# Edits to a minibinder against a Mor transcription activator domain-containing protein

The target is a Mor transcription activator domain-containing protein from Sphingomonas.

Target sequence: MRTRHAPDLVELIGEAAFVRLAEAFGGTRLYIPSKLDPDHEIVEAVGKDAAILLVERLAPDVIKVPLAREIRARHYRARNWSNARIARALQITESGVEKLFRRVPDDAKSSPQLDMFR

Starting binder: MRFRELFEELYERLREARGESEEVKDRIVEEILRELFEEVERRGLGRGSREERRKEAFGDFSDYVHRRMRRRGVERPEDVIARMTRVFRRRFLQ

In silico complex, binder last:
């Protein structure tokens, strides 16, 4: 079994497809088959293009799909989801969501010192 | 080569080896894969280099094992596949 980190999978299939993969299979071991049927659960989860990339680069293999709560939380927040909605999607508390986003809330992107603390 | 016979041997030997060490289970898998690849060579199956034929046969057998174990309701077929992949890479790739 190969350990795959979330940033590597994001680079391979893109953030949106990776979020779909984590939503469907996060925290589980996923078999990447050498031959992919169009109705395979991976295709249904991430779409044909992303599934082809997984097969081409990884198959045959079993990967541990990360829960990737931080990446998913940021992805959902970028789509204007509330803390409550994010908490339900990640199956954590709203307090847990707040901890994931704990950082200086204001224009921190313009200050390198503030970024160093995140 | 008949994937069914090879699968049944793999399945029964791993089932009988419950509670045995990881090394014993790896040896079972290694012996099964060796038999697979000897059949590929004996029958001249596939195209390309020996390594290319082994990779294709391994992928086909891996897909077969995963499908068969899921049909039987094996709880963690991915653990078996992960072992097969690890053994294949260590013992059968150059």
């Amino acid at each position: 079994m190969r350990t795959r980190h979330a940033p590597d999978l994001v680079e391979l299939i893109g953030e949106a497809a990776f979020v779909r993969l984590a939503e469907a299979f996060g925290g589980t071991r996923l078999y990447i088959p050498s031959k992919l049927d169009p109705d395979h659960e991976i295709v249904e989860a991430v779409g044909k293009d992303a599934a082809i990339l997984l097969v081409e680069r990884l198959a045959p293999d079993v990967i541990k799909v990360p829960l990737a709560r931080e990446i998913r939380a940021r992805h959902y927040r970028a789509r204007n989801w509330s803390n409550a909605r994010i908490a339900r999607a990640l199956q954590i508390t709203e307090s847990g969501v707040e901890k994931l986003f704990r950082r200086v809330p204001d224009d921190a992107k313009s200050s390198p010192q503030l970024d160093m603390f995140r | 080569m008949r994937f069914r016979e090879l699968f049944e041997e793999l399945y029964e030997r791993l089932r009988e080896a419950r509670g045995e060490s990881e090394e014993v289970k790896d040896r079972i898998v290694e012996e099964i894969l060796r038999e697979l690849f000897e059949e590929v060579e004996r029958r001249g199956l596939g195209r390309g280099s020996r390594e290319e034929r082994r990779k294709e046969a391994f992928g086909d057998f891996s897909d077969y094992v995963h499908r068969r174990m899921r049909r039987r309701g094996v709880e963690r077929p991915e653990d078996v596949i992960a072992r097969m992949t690890r053994v294949f890479r260590r013992r059968f790739l150059q």

All structures and outcomes here are computed predictions rather than measurements.

## A82E/R89F

The binder candidate A82E/R89F comes out far behind its parent, the starting design, in the prediction. In the parent, A82 lies against target M1, and R89 forms a salt bridge with target D61 near the positive target R2. The candidate has no reliable binding pose, so losing that bridge is only a possible cause.

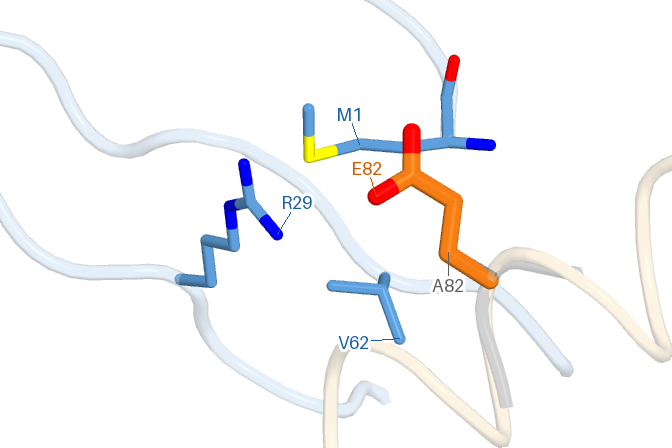
A82E, overlaid on the parent's pose near target M1, R29 and V62, with the old side chain gray, the new orange and the target blue. Here and below, any dashes link polar atoms that lie close in one sampled model; a bond that most other predictions lack is treated as absent in the text.

## F58W/R89L

F58W/R89L is inferior by the score. Tryptophan keeps the contact F58 makes with target P60, but L89 gives up the bridge to target D61 and only grazes target R2. Binder S62 also loses its hydrogen bond to target Y31. The missing charge pair may explain the decline.

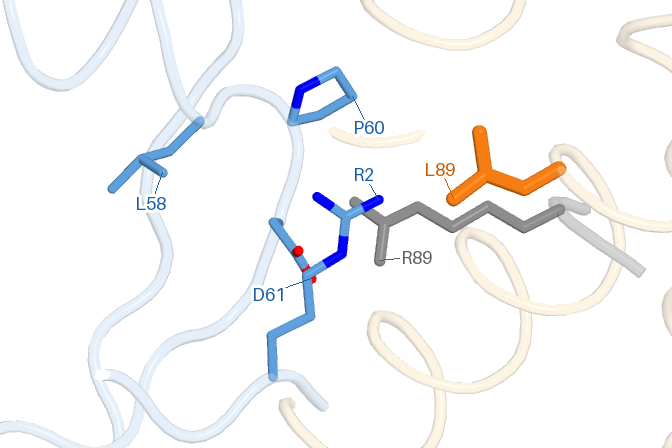
R89L beside target R2, L58, P60 and D61.

## S49T/S62A

S49T/S62A is predicted to be beneficial and becomes the parent. Loop position 49 has no lasting target contact with either residue. S62 hydrogen-bonds to target Y31 and rests on target P60, whereas A62 merely brushes that tyrosine. These contacts do not explain the gain, though alanine's helical preference may steady helix 3.

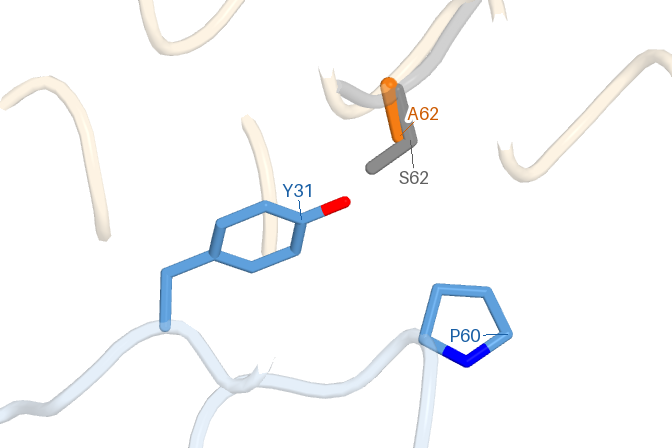
S62A beside target Y31 and P60.

## D63W/D79V

D63W/D79V is predicted to destabilize the complex severely. The parent's D63 hydrogen-bonds to target Y31 and S34 and to the backbone of target S34 and K35, while D79 pairs with target R29. No dependable pose emerges, plausibly because hydrophobic side chains cannot replace these polar interactions.

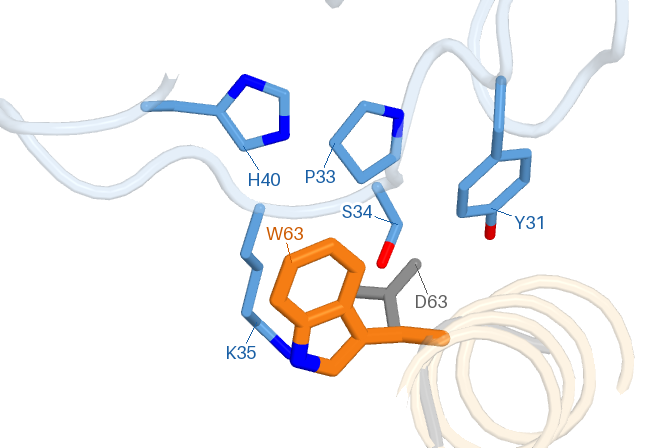
D63W, overlaid on the parent's pose near target Y31, P33, S34 and K35.

## H66N/E78R

H66N/E78R is expected to hurt badly. In the parent, H66 lies against target Y31, and E78 against target R29 and V62. The candidate cannot be placed with confidence. Asparagine may cover the tyrosine less well, and arginine may repel target R29.

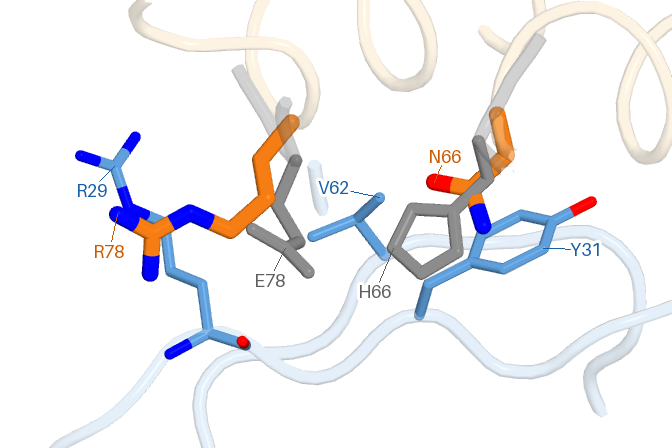
H66N/E78R beside target R29, Y31 and V62.

## D60S/D79S

D60S/D79S is predicted to be roughly neutral, and the parent stays. Position 60 trades a salt bridge with target K35 for a glancing contact with target S34. At position 79, a hydrogen bond replaces the bridge to target R29. Neither bridge appears essential when a small polar residue takes over.

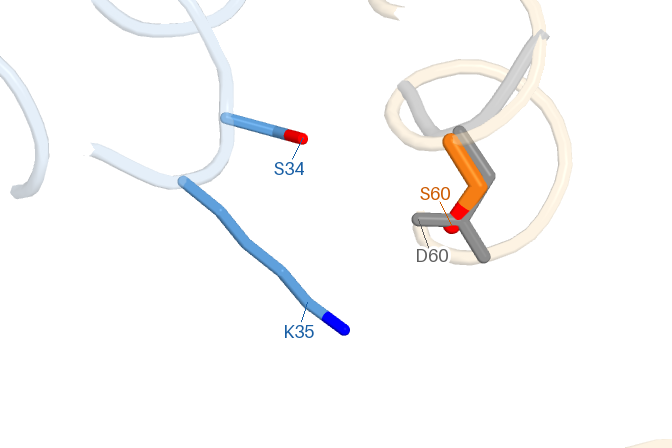
D60S beside target S34 and K35.

## K55S/R89E

The prediction puts K55S/R89E behind the parent. Position 55 has no persistent target contact before or after. The charge reversal at 89 turns an unfavorable approach to target R2 into a salt bridge but forfeits the bridge to target D61, suggesting that the aspartate is the more valuable partner.

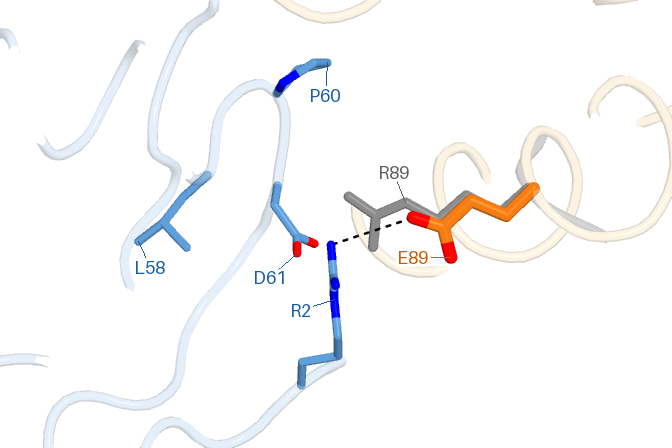
R89E beside target R2, L58, P60 and D61.

## K55W/I81W

By the score, K55W/I81W is far inferior. The parent's K55 does not steadily engage the target, while I81 sits against target Y31 and V62. Tryptophan may be too bulky for that space, although the candidate gives no trustworthy pose to confirm it.

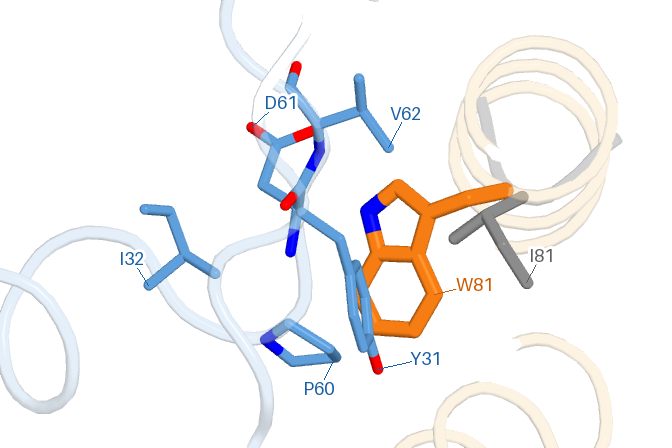
I81W, overlaid on the parent's pose near target Y31, P60 and V62.

## L6F/I81A

L6F/I81A comes out ahead in the prediction, and both edits carry forward. Position 6, in helix 1, makes no sustained target contact either way. A81 keeps the isoleucine's contact with target Y31 but drops that with target V62. A smaller residue may let helix 4 settle better, or F6 may help the binder's own fold.

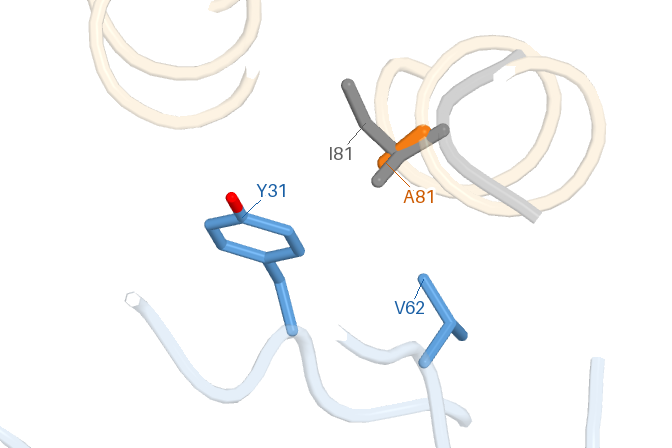
I81A beside target Y31 and V62.

## E78D/D79E

E78D/D79E is predicted to be strongly deleterious. E78 packs against target R29 and V62, but the shorter D78 only skims them and target Y31. The longer E79 loses the salt bridge with target R29. Since charge is unchanged, reach and geometry probably matter here.

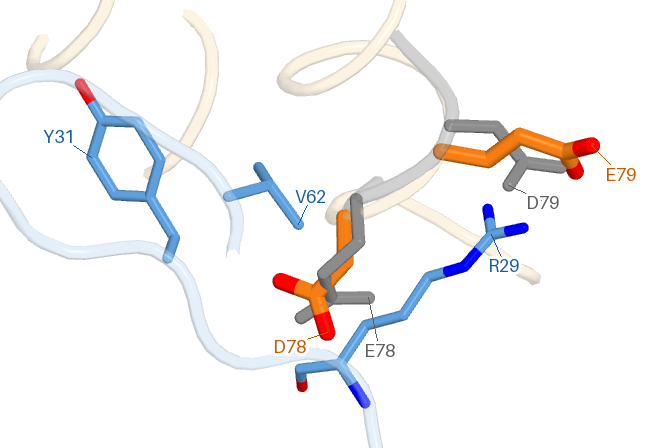
E78D/D79E beside target R29, Y31 and V62.

## R76M/E78F

R76M/E78F is expected to hurt. M76 removes a positive charge near target R29, and F78 adds target L30 to the glutamate's packing partners. Binder A62 gains contacts with target Y31 and P60, and binder T85 a hydrogen bond to that proline's backbone. However, binder R70 loses its salt bridge to target E41, so the interface may shift at a net cost.

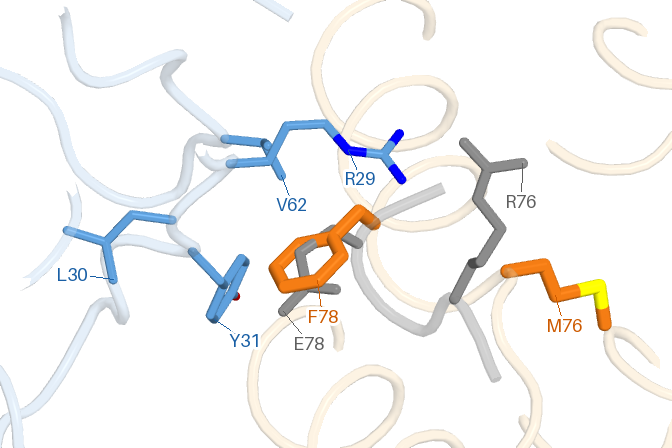
R76M/E78F beside target R29, L30, Y31 and V62.

## E78K/D79W

In the prediction, E78K/D79W falls far behind. Both acidic residues that meet target R29 in the parent are replaced, and the binding pose becomes uncertain. A lysine and a bulky tryptophan likely complement that arginine poorly.

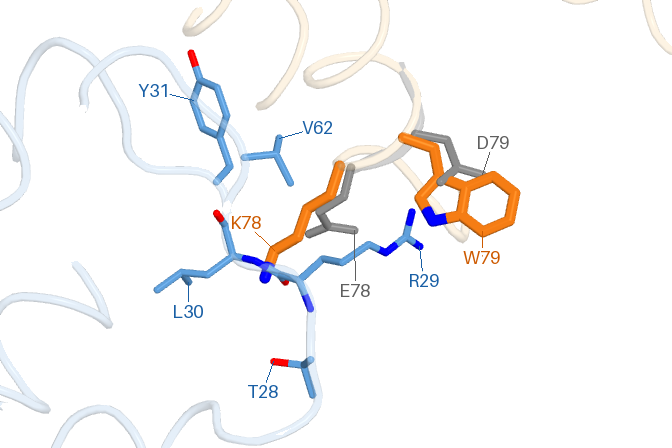
E78K/D79W, overlaid on the parent's pose near target R29, Y31 and V62.

## A81V/A82K

A81V/A82K is inferior to the parent by the score. V81 touches target Y31 as alanine does. K82 retains packing with target M1 and V62, adding a salt bridge to target D61 and a hydrogen bond to the backbone of target V62. The contacts do not account for the loss; extra bulk on this helix face might.

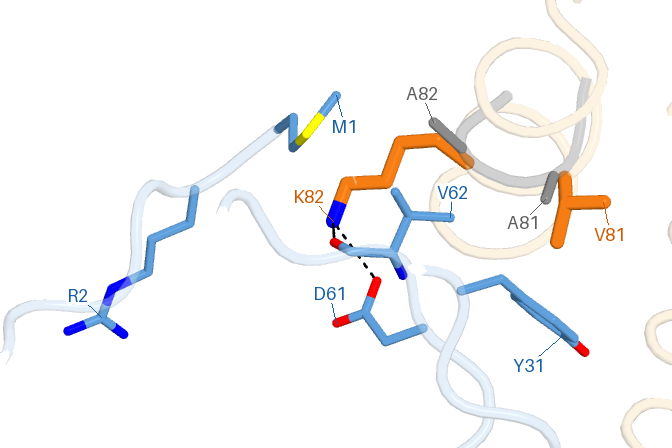
A81V/A82K beside target M1, Y31, D61 and V62.

## A62K/D63I

A62K/D63I is predicted to destabilize the complex greatly. Lysine puts a long chain where A62 lightly meets target Y31, and isoleucine cannot reproduce the side-chain hydrogen bonding of D63 around target S34 and K35. With no credible pose, either edit could be responsible.

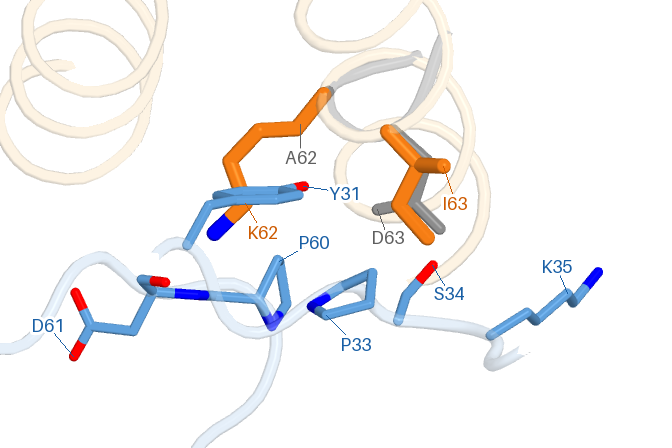
A62K/D63I, overlaid on the parent's pose near target Y31, S34, K35 and P60.

## F58L/A62P

A large deleterious effect is predicted for F58L/A62P. Leucine removes the aromatic ring that rests on target P60, and proline, lacking a backbone amide hydrogen, may distort helix 3 beside target Y31. The candidate's placement is too uncertain to check either idea.

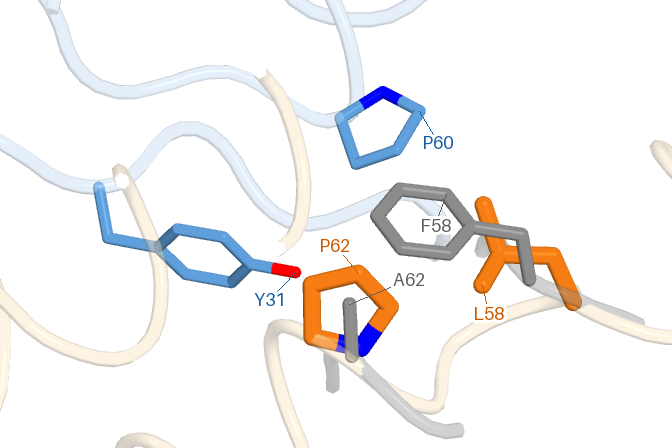
F58L/A62P, overlaid on the parent's pose near target Y31 and P60.

## E9R/T85I

E9R/T85I is superior by the score and is retained. Neither residue at position 9 holds a target contact. T85 scarcely reaches target P60 and D61, whereas I85 packs against both. This nonpolar surface may outweigh the hydrogen bonds to target S34 lost by binder G59 and D63, the latter still bonding to the serine's backbone. E9R may also contribute.

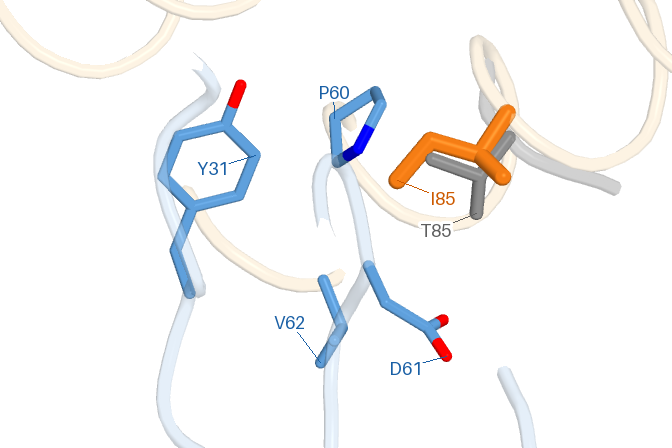
T85I beside target Y31, P60, D61 and V62.

## L6F/E9R/S49T/S62A/I81A/T85I

The best design overall carries these edits and comes out far ahead of the start, with a confidently predicted interface.

Final binder: MRFREFFERLYERLREARGESEEVKDRIVEEILRELFEEVERRGLGRGTREERRKEAFGDFADYVHRRMRRRGVERPEDVAARMIRVFRRRFLQ

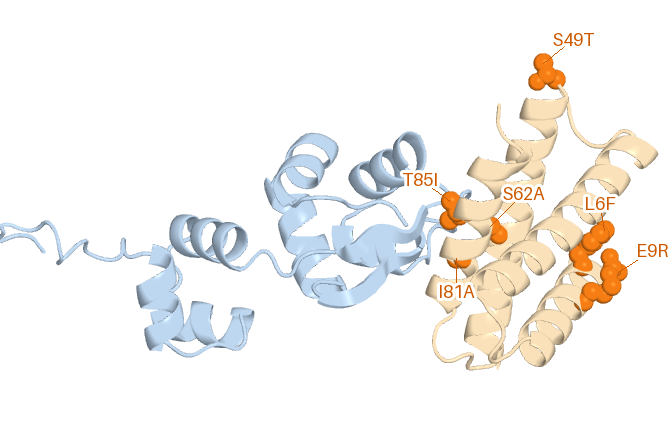
The final complex, with the target pale blue, the binder pale orange and side chains that differ from the start as orange spheres.

The predictions favor a binder whose helices 3 and 4 cover target Y31, P60 and V62, with polar contacts around them. Because edits come in pairs, preferences at single positions remain inferences.

On helix 3, they favor aromatic F58 against target P60, H66 against target Y31, a small alanine at 62, and D63 hydrogen-bonded to target Y31 and the target's S34–K35 backbone. Binder R70 pairs with target E41. Binder E56 and D60 pair with target K35, though the D60 bridge appears dispensable.

On helix 4, they favor glutamate at 78 and a short polar residue at 79 facing target R29, alanines at 81 and 82, hydrophobic I85 against target P60, and R89 paired with target D61. They disfavor positive charge at 78, added bulk at 81 and 82, hydrophobic replacements at 63 or 79, lysine or proline at 62, and loss of the arginine at 89.